# A helical minibinder against a RiboL-PSP-HEPN domain

The target is a RiboL-PSP-HEPN domain-containing protein from Bacteroidota, and the sequence used here may be a single domain of it. Its site is a hydrophobic patch, formed by helices and loops and bordered by lysines.

Target sequence: MEKYEQRLINLIKSAQEEYSDKYFIIAIPVFLGKKFVAYCSMKEDIELIIKYIDLLNEEVDDVIKSSLTYALISLYGKCFTDASKQKFPKLESKNLFEDKPELLLQHEFLMDLRHHFIAHRGETESEIGISYLIIPKEGDMNETQVRFSQLKQISFSKQQLNLLKELMLYIHNYLIEKIQKNGQKLHDDCFKIFDINTLKSMMINSVK

Starting binder, 75 residues in three helices: MSKKEKVTEDVEKIFDRLARKYARIGDEQAVYDIFLFKENMLPKLSEERLEALKEALEEHEKEMNEYFGWTNDDD

All structures and binding outcomes described here come from computation, and none is measured.

Target F31 lies at the centre of the site, surrounded by binder F15, I34, F37, L57 and H60. To one side are target I193 and F194, and to the other are target K34, K35 and the loop around target F88. Each step mutates the parent, meaning the best design so far, and is compared with it. Residues belong to the binder unless identified as the target's.

## Helix 1 and the aromatic contacts

Step 1 introduces F15L in helix 1, where the phenylalanine rests against target F31. Following this mutation, the complex is predicted to be less stable, and the starting design remains the parent. Leucine still reaches target F31, but H60 stops packing against that ring. A new hydrogen bond from D33 to the target F31 backbone and a contact between A56 and target D189 do not make up the difference. The smaller side chain probably fills the space around the target ring less well.

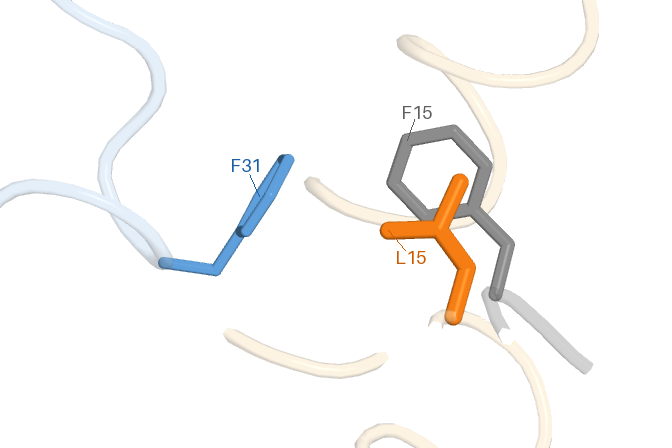
F15L beside target F31, with the old side chain in gray, the new one in orange and the target in blue. Dashes in these pictures mark polar contacts in a single prediction; the text counts only contacts that most of the models share.

Step 2, Y22F, removes the hydroxyl from a helix 1 tyrosine that lies against target K34. The mutation is expected to leave the binder holding the target far less tightly, and it is dropped. The ring still meets target K34, while A56 gains target D189 and F68 loses target A83. These small shifts do not explain so large a loss, but the chemistry suggests that the hydroxyl has a polar role that phenylalanine cannot fill.

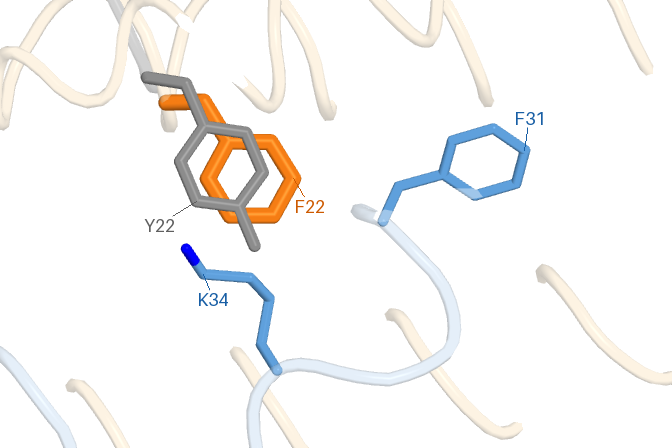
Y22F with target F31 and K34.

Step 3 combines F37M and F68L. In helix 2, F37 contacts target P29, F31 and F194, and in helix 3, F68 contacts target A83, K87 and F88. In this variant, predicted recognition of the target is about equal to the parent's, so the parent stays. Methionine keeps the same partners as F37, whereas L68 makes no lasting contact. Its neighbour Y67 now meets target F88 and hydrogen-bonds to the target K87 backbone, which may compensate. Flexible methionine seems able to stand in for the ring, although the paired mutations could mask each other's effects.

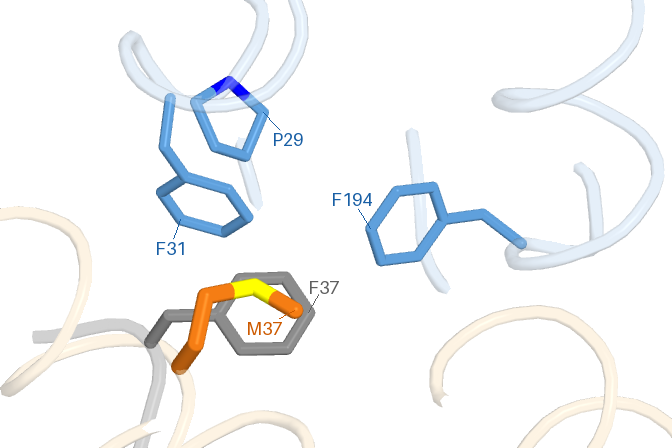
F37M with target P29, F31 and F194.

Step 4 makes I25Q in helix 1, at a residue that only grazes target Q86 and K87. The resulting complex is computed to be less stable, and the mutation is not kept. Glutamine settles against target Q86, but D27 loses its contact with target K87, and F68 comes away from target A83 and F88. The new polar contact apparently costs more useful packing along the same target loop.

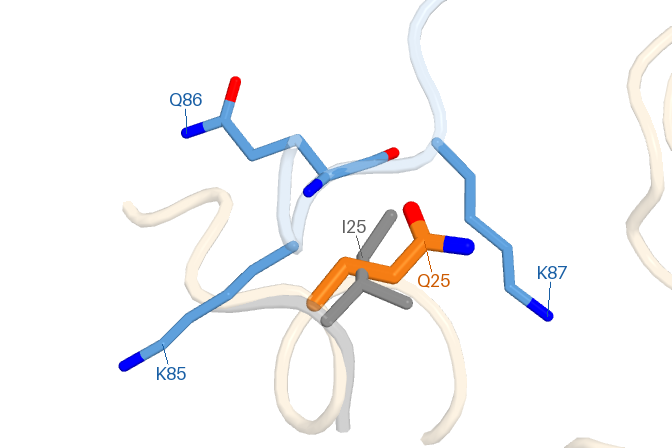
I25Q with target K85, Q86 and K87.

## Helix 3 and the loop leading into it

Step 5, A52V, enlarges a helix 3 alanine that sits against target K192 and I193. The variant is predicted to bind far less tightly and is discarded. Valine touches target K192 but no longer target I193, and R49 loses its hydrogen bond to the target F191 backbone. The helix probably approaches the target too closely here to accommodate a branched side chain, and valine is also less favourable in a helix than alanine.

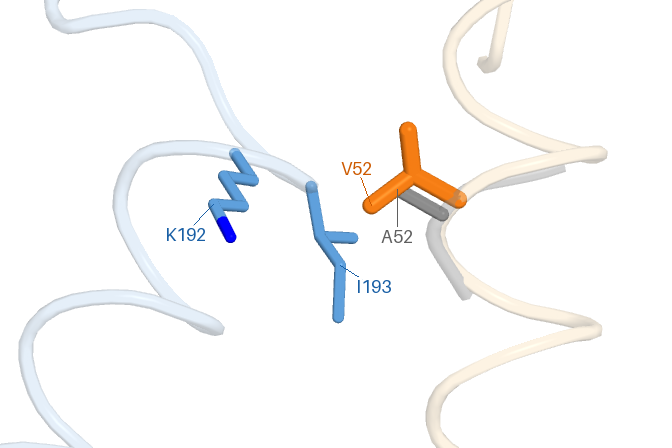
A52V with target K192 and I193.

Step 6 places L45Y in the loop before helix 3, where leucine contacts target F194. Modelled recognition is far poorer than in the parent, which is retained. No reliable bound arrangement emerges, so the tyrosine's contacts cannot be described. A plausible reading is that its large, polar-tipped ring does not fit the hydrophobic space that leucine occupies.

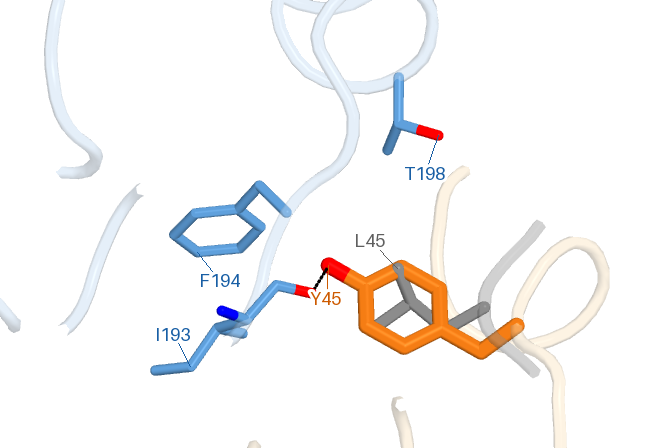
L45Y with target I193, F194 and T198.

Step 7 introduces E55A in helix 3, replacing a glutamate with no persistent target contact. Following this mutation, the complex is predicted to be more stable, and the variant becomes the parent. Alanine does not engage the target either, and the changes appear elsewhere. M64 and Y67 now pack against target F88, and the G26 backbone hydrogen-bonds to target Q86. Meanwhile, H60 loses its hydrogen bond to the target F31 backbone, and D27 and F68 lose packing on target K87 and A83, respectively. The benefit is presumably indirect, since alanine favours helix formation and removes a charge from an acidic stretch of the binder.

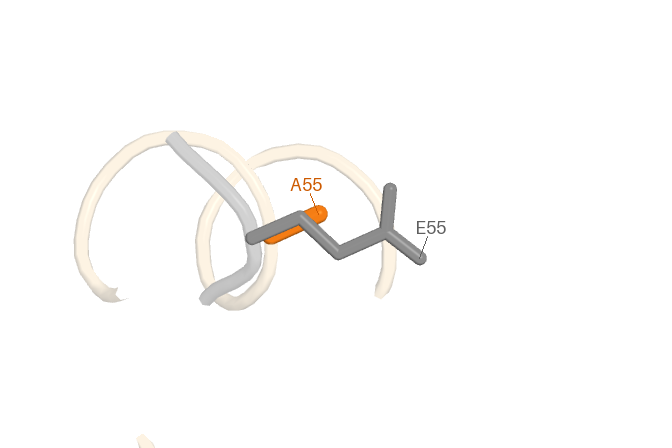
Close-up of E55A, with no target residue near enough to be drawn.

Step 8 makes R49V near the start of helix 3. The arginine hydrogen-bonds to the backbone of target F191 and K192 and lies along target K192, I193 and D195. The mutation is expected to weaken binding and is not carried forward. Valine contacts only target F194, and new hydrogen bonds from D33 to target Y4 and from Y67 to the target K87 backbone do not rescue it. A branched side chain may sit awkwardly here while offering none of arginine's polar contacts.

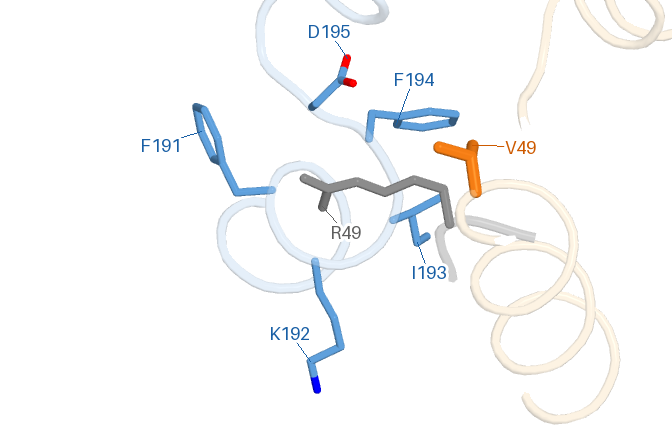
R49V with target F191, K192, I193, F194 and D195.

Step 9, R49G, removes the same arginine side chain altogether, along with its hydrogen bonds to the target F191 and K192 backbone. Predicted recognition improves over the parent, and R49G joins E55A in the new parent. Glycine only brushes target K192 and I193, but L45 now reaches target I193 as well as F194. Farther away, F68 gains target K85 and G26 loses its hydrogen bond to target Q86. Arginine's bonds therefore appear dispensable, and the loss with valine more likely reflects its shape. Glycine may leave room for the preceding loop to settle onto the target.

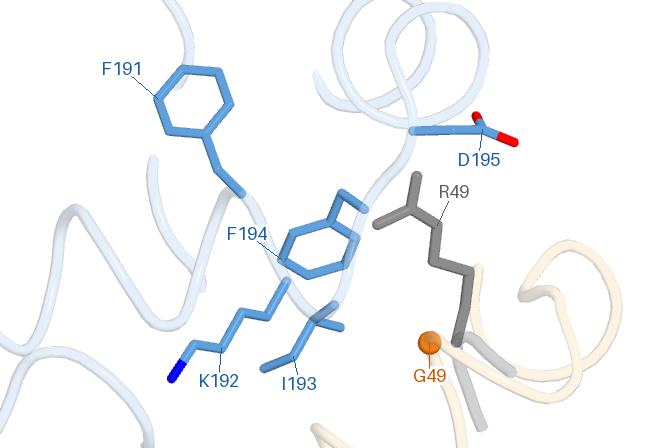
R49G with target F191, K192, I193, F194 and D195.

Step 10 pairs L45V with A52L. In the parent, L45 contacts target I193 and F194, and A52 contacts target K192 and I193. With both mutations, the complex is computed to be far less stable, and neither is kept. V45 reaches only target F194, while L52 keeps the partners that alanine had. Across the interface, Y22 and E63 lose packing on target K34 and K35, respectively. Shortening one side chain and enlarging the other may shift the whole binder, but their contributions cannot be separated.

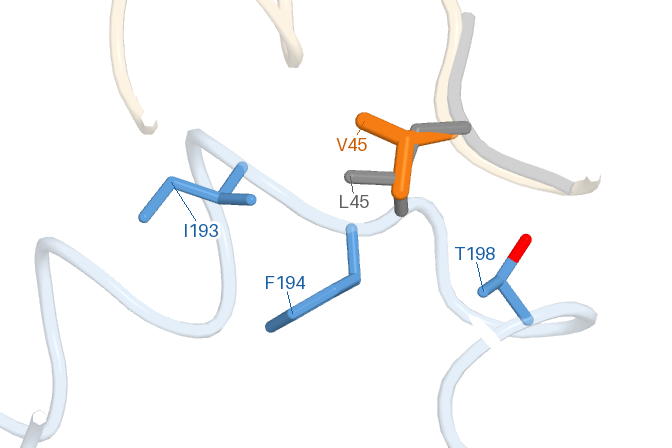
L45V with target I193, F194 and T198.

## Around target F31

Step 11 combines D33S in helix 2 with H60L in helix 3. In the parent, D33 lies against target V30 and H60 against target K34. The pair is predicted to leave the binder binding more tightly, and both mutations enter the parent. Serine keeps the contact with target V30 and hydrogen-bonds to the target F31 backbone, while leucine only lightly touches target F31 and F88. Y67 gains hydrogen bonds to target E92 and the target K90 backbone, although E63 and F68 lose some packing. A small neutral hydrogen-bonding group and a nonpolar neighbour may suit this hydrophobic region better, but neither mutation can be credited alone.

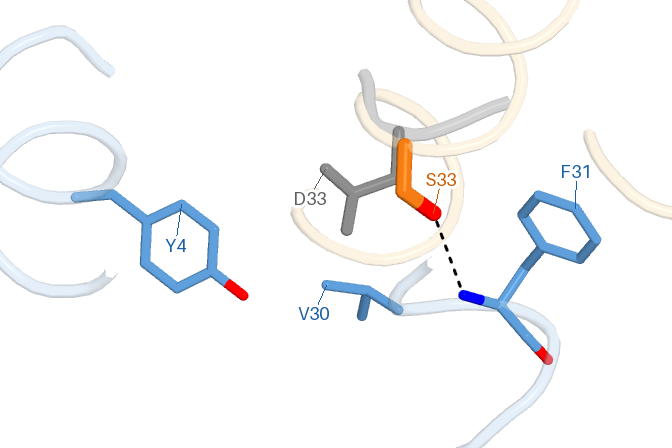
D33S with target Y4, V30 and F31.

Step 12, L57D, puts a charge in place of a helix 3 leucine that contacts target F31. In this variant, modelled recognition is far poorer, and the parent stands. The binder no longer adopts a well-defined position on the target. Burying a carboxylate beside an aromatic ring would strip it of water without supplying a polar partner, and aspartate may also weaken the helix.

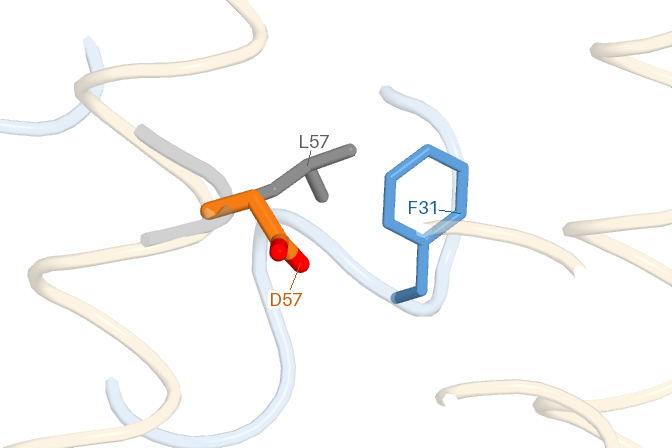
L57D with target F31.

## The flanks and helix 2

Step 13 introduces G49Y, where the glycine makes only glancing contact with target K192 and I193. Following this mutation, the complex is predicted to be less stable, so glycine stays. Tyrosine spreads across target K192, I193, F194 and D195, yet L45 loses target I193 and Y67 loses its packing on target E92. Among the residues tried at position 49, only glycine lets L45 reach target I193. That closer fit may be worth more than a large side chain's own contacts.

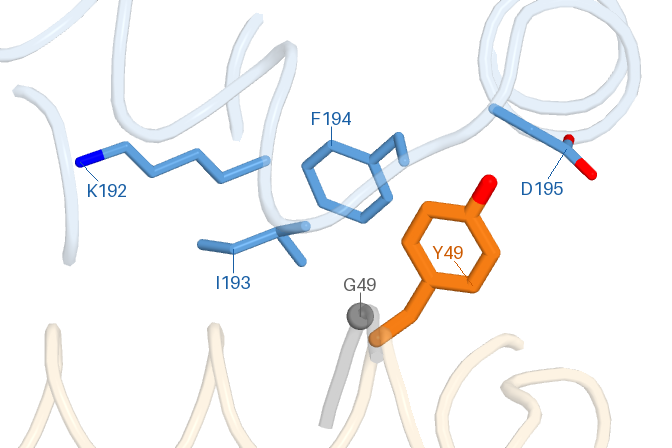
G49Y with target K192, I193, F194 and D195.

Step 14 makes Q29R and A30G in helix 2. Q29 rests on target Y4, and A30 sits at the fringe of target V30 and F31. The variant is expected to bind about as tightly as the parent and does not replace it. Arginine moves to target L8 and V30, and glycine just brushes target K34. The hydrogen bonds from S33 to target F31 and from Y67 to target K90 and E92 disappear. Either the new packing offsets them or they contribute little individually.

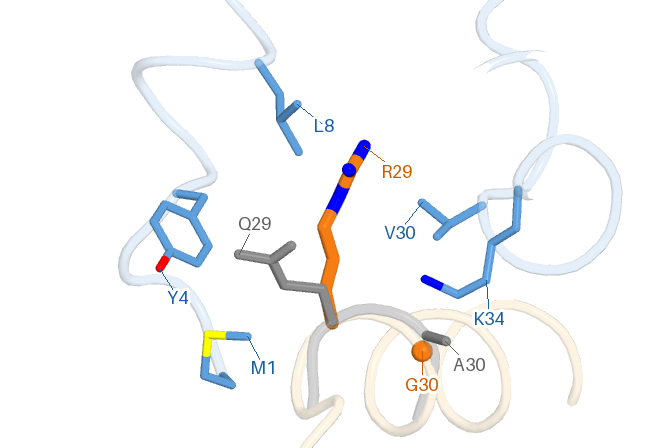
Q29R and A30G with target M1, Y4, L8, V30 and K34.

Step 15, E63D, shortens a helix 3 glutamate that forms a salt bridge with target K35. Predicted recognition is roughly equal to that of the parent, which is kept. Aspartate preserves the salt bridge, though Y67 loses its hydrogen bond to the target K90 backbone. The flexible lysine can probably adjust to either length of acidic side chain.

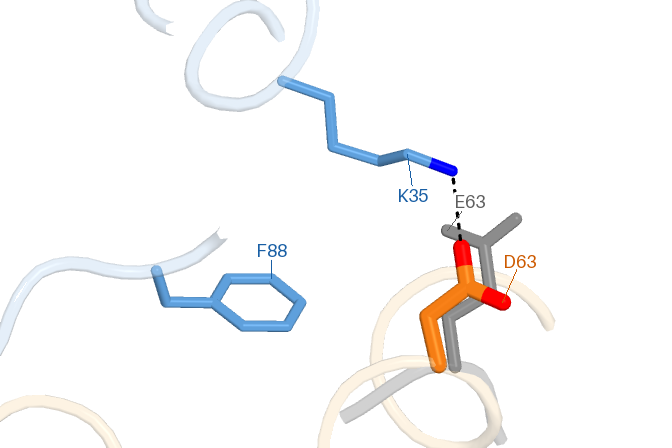
E63D with target K35 and F88.

Step 16 introduces F37W at the helix 2 ring that contacts target P29, F31 and F194. The complex is computed to be far less stable, and the mutation is dropped. Tryptophan keeps those partners and adds target M202, but S33 loses its hydrogen bond to the target F31 backbone. Since methionine appears tolerated here, at least alongside F68L, the likely problem is a bulky, rigid ring that displaces helix 2.

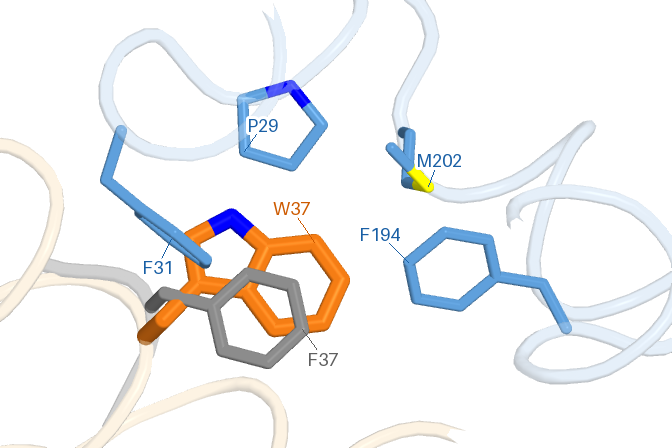
F37W with target P29, F31, F194 and M202.

## The complete interface

The best design carries D33S, R49G, E55A and H60L: MSKKEKVTEDVEKIFDRLARKYARIGDEQAVYSIFLFKENMLPKLSEEGLEALKAALEELEKEMNEYFGWTNDDD

It is predicted to bind far better than the starting design, with a confidently modelled interface. In this model the Y22 side chain hydrogen-bonds to the target F31 backbone, which offers a possible explanation for the cost of Y22F.

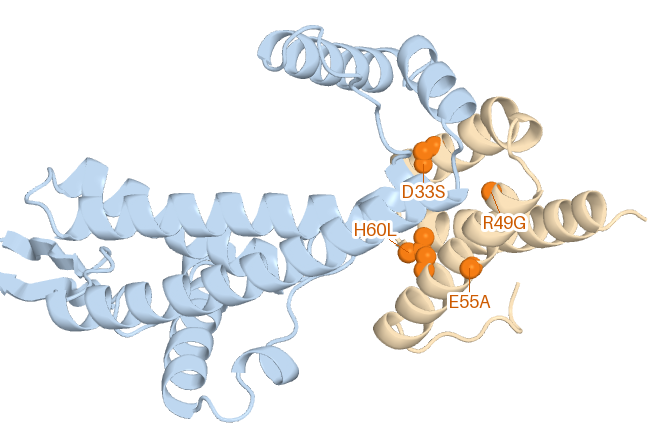
The whole final complex, with the target in pale blue, the binder in pale orange and the side chains that differ from the start as orange spheres.

The predictions favour a close hydrophobic fit around target F31, supplied by F15, I34, F37 and L57, with the hydroxyls of Y22 and S33 reaching the target backbone. Serine at 33 is supported only in combination with leucine at 60. Against target I193 and F194, they favour leucine at 45, backed by L53, with glycine at 49 and alanine at 52 allowing a close approach. Alanine is also preferred to glutamate at 55, away from the target. On the other flank, M64, Y67 and F68 cover target F88, while acidic residues at 27, 59 and 63 pair with target K34, K185 and K35, respectively. Either glutamate or aspartate serves at 63.

The predictions disfavour a charge at 57, loss of the hydroxyl at 22, leucine at 15 and glutamine at 25. They also disfavour tryptophan at 37, tyrosine at 45, valine or tyrosine at 49, and valine at 52. On this surface, a larger side chain can touch more of the target and still lower predicted binding, apparently by disturbing the fit of its neighbours.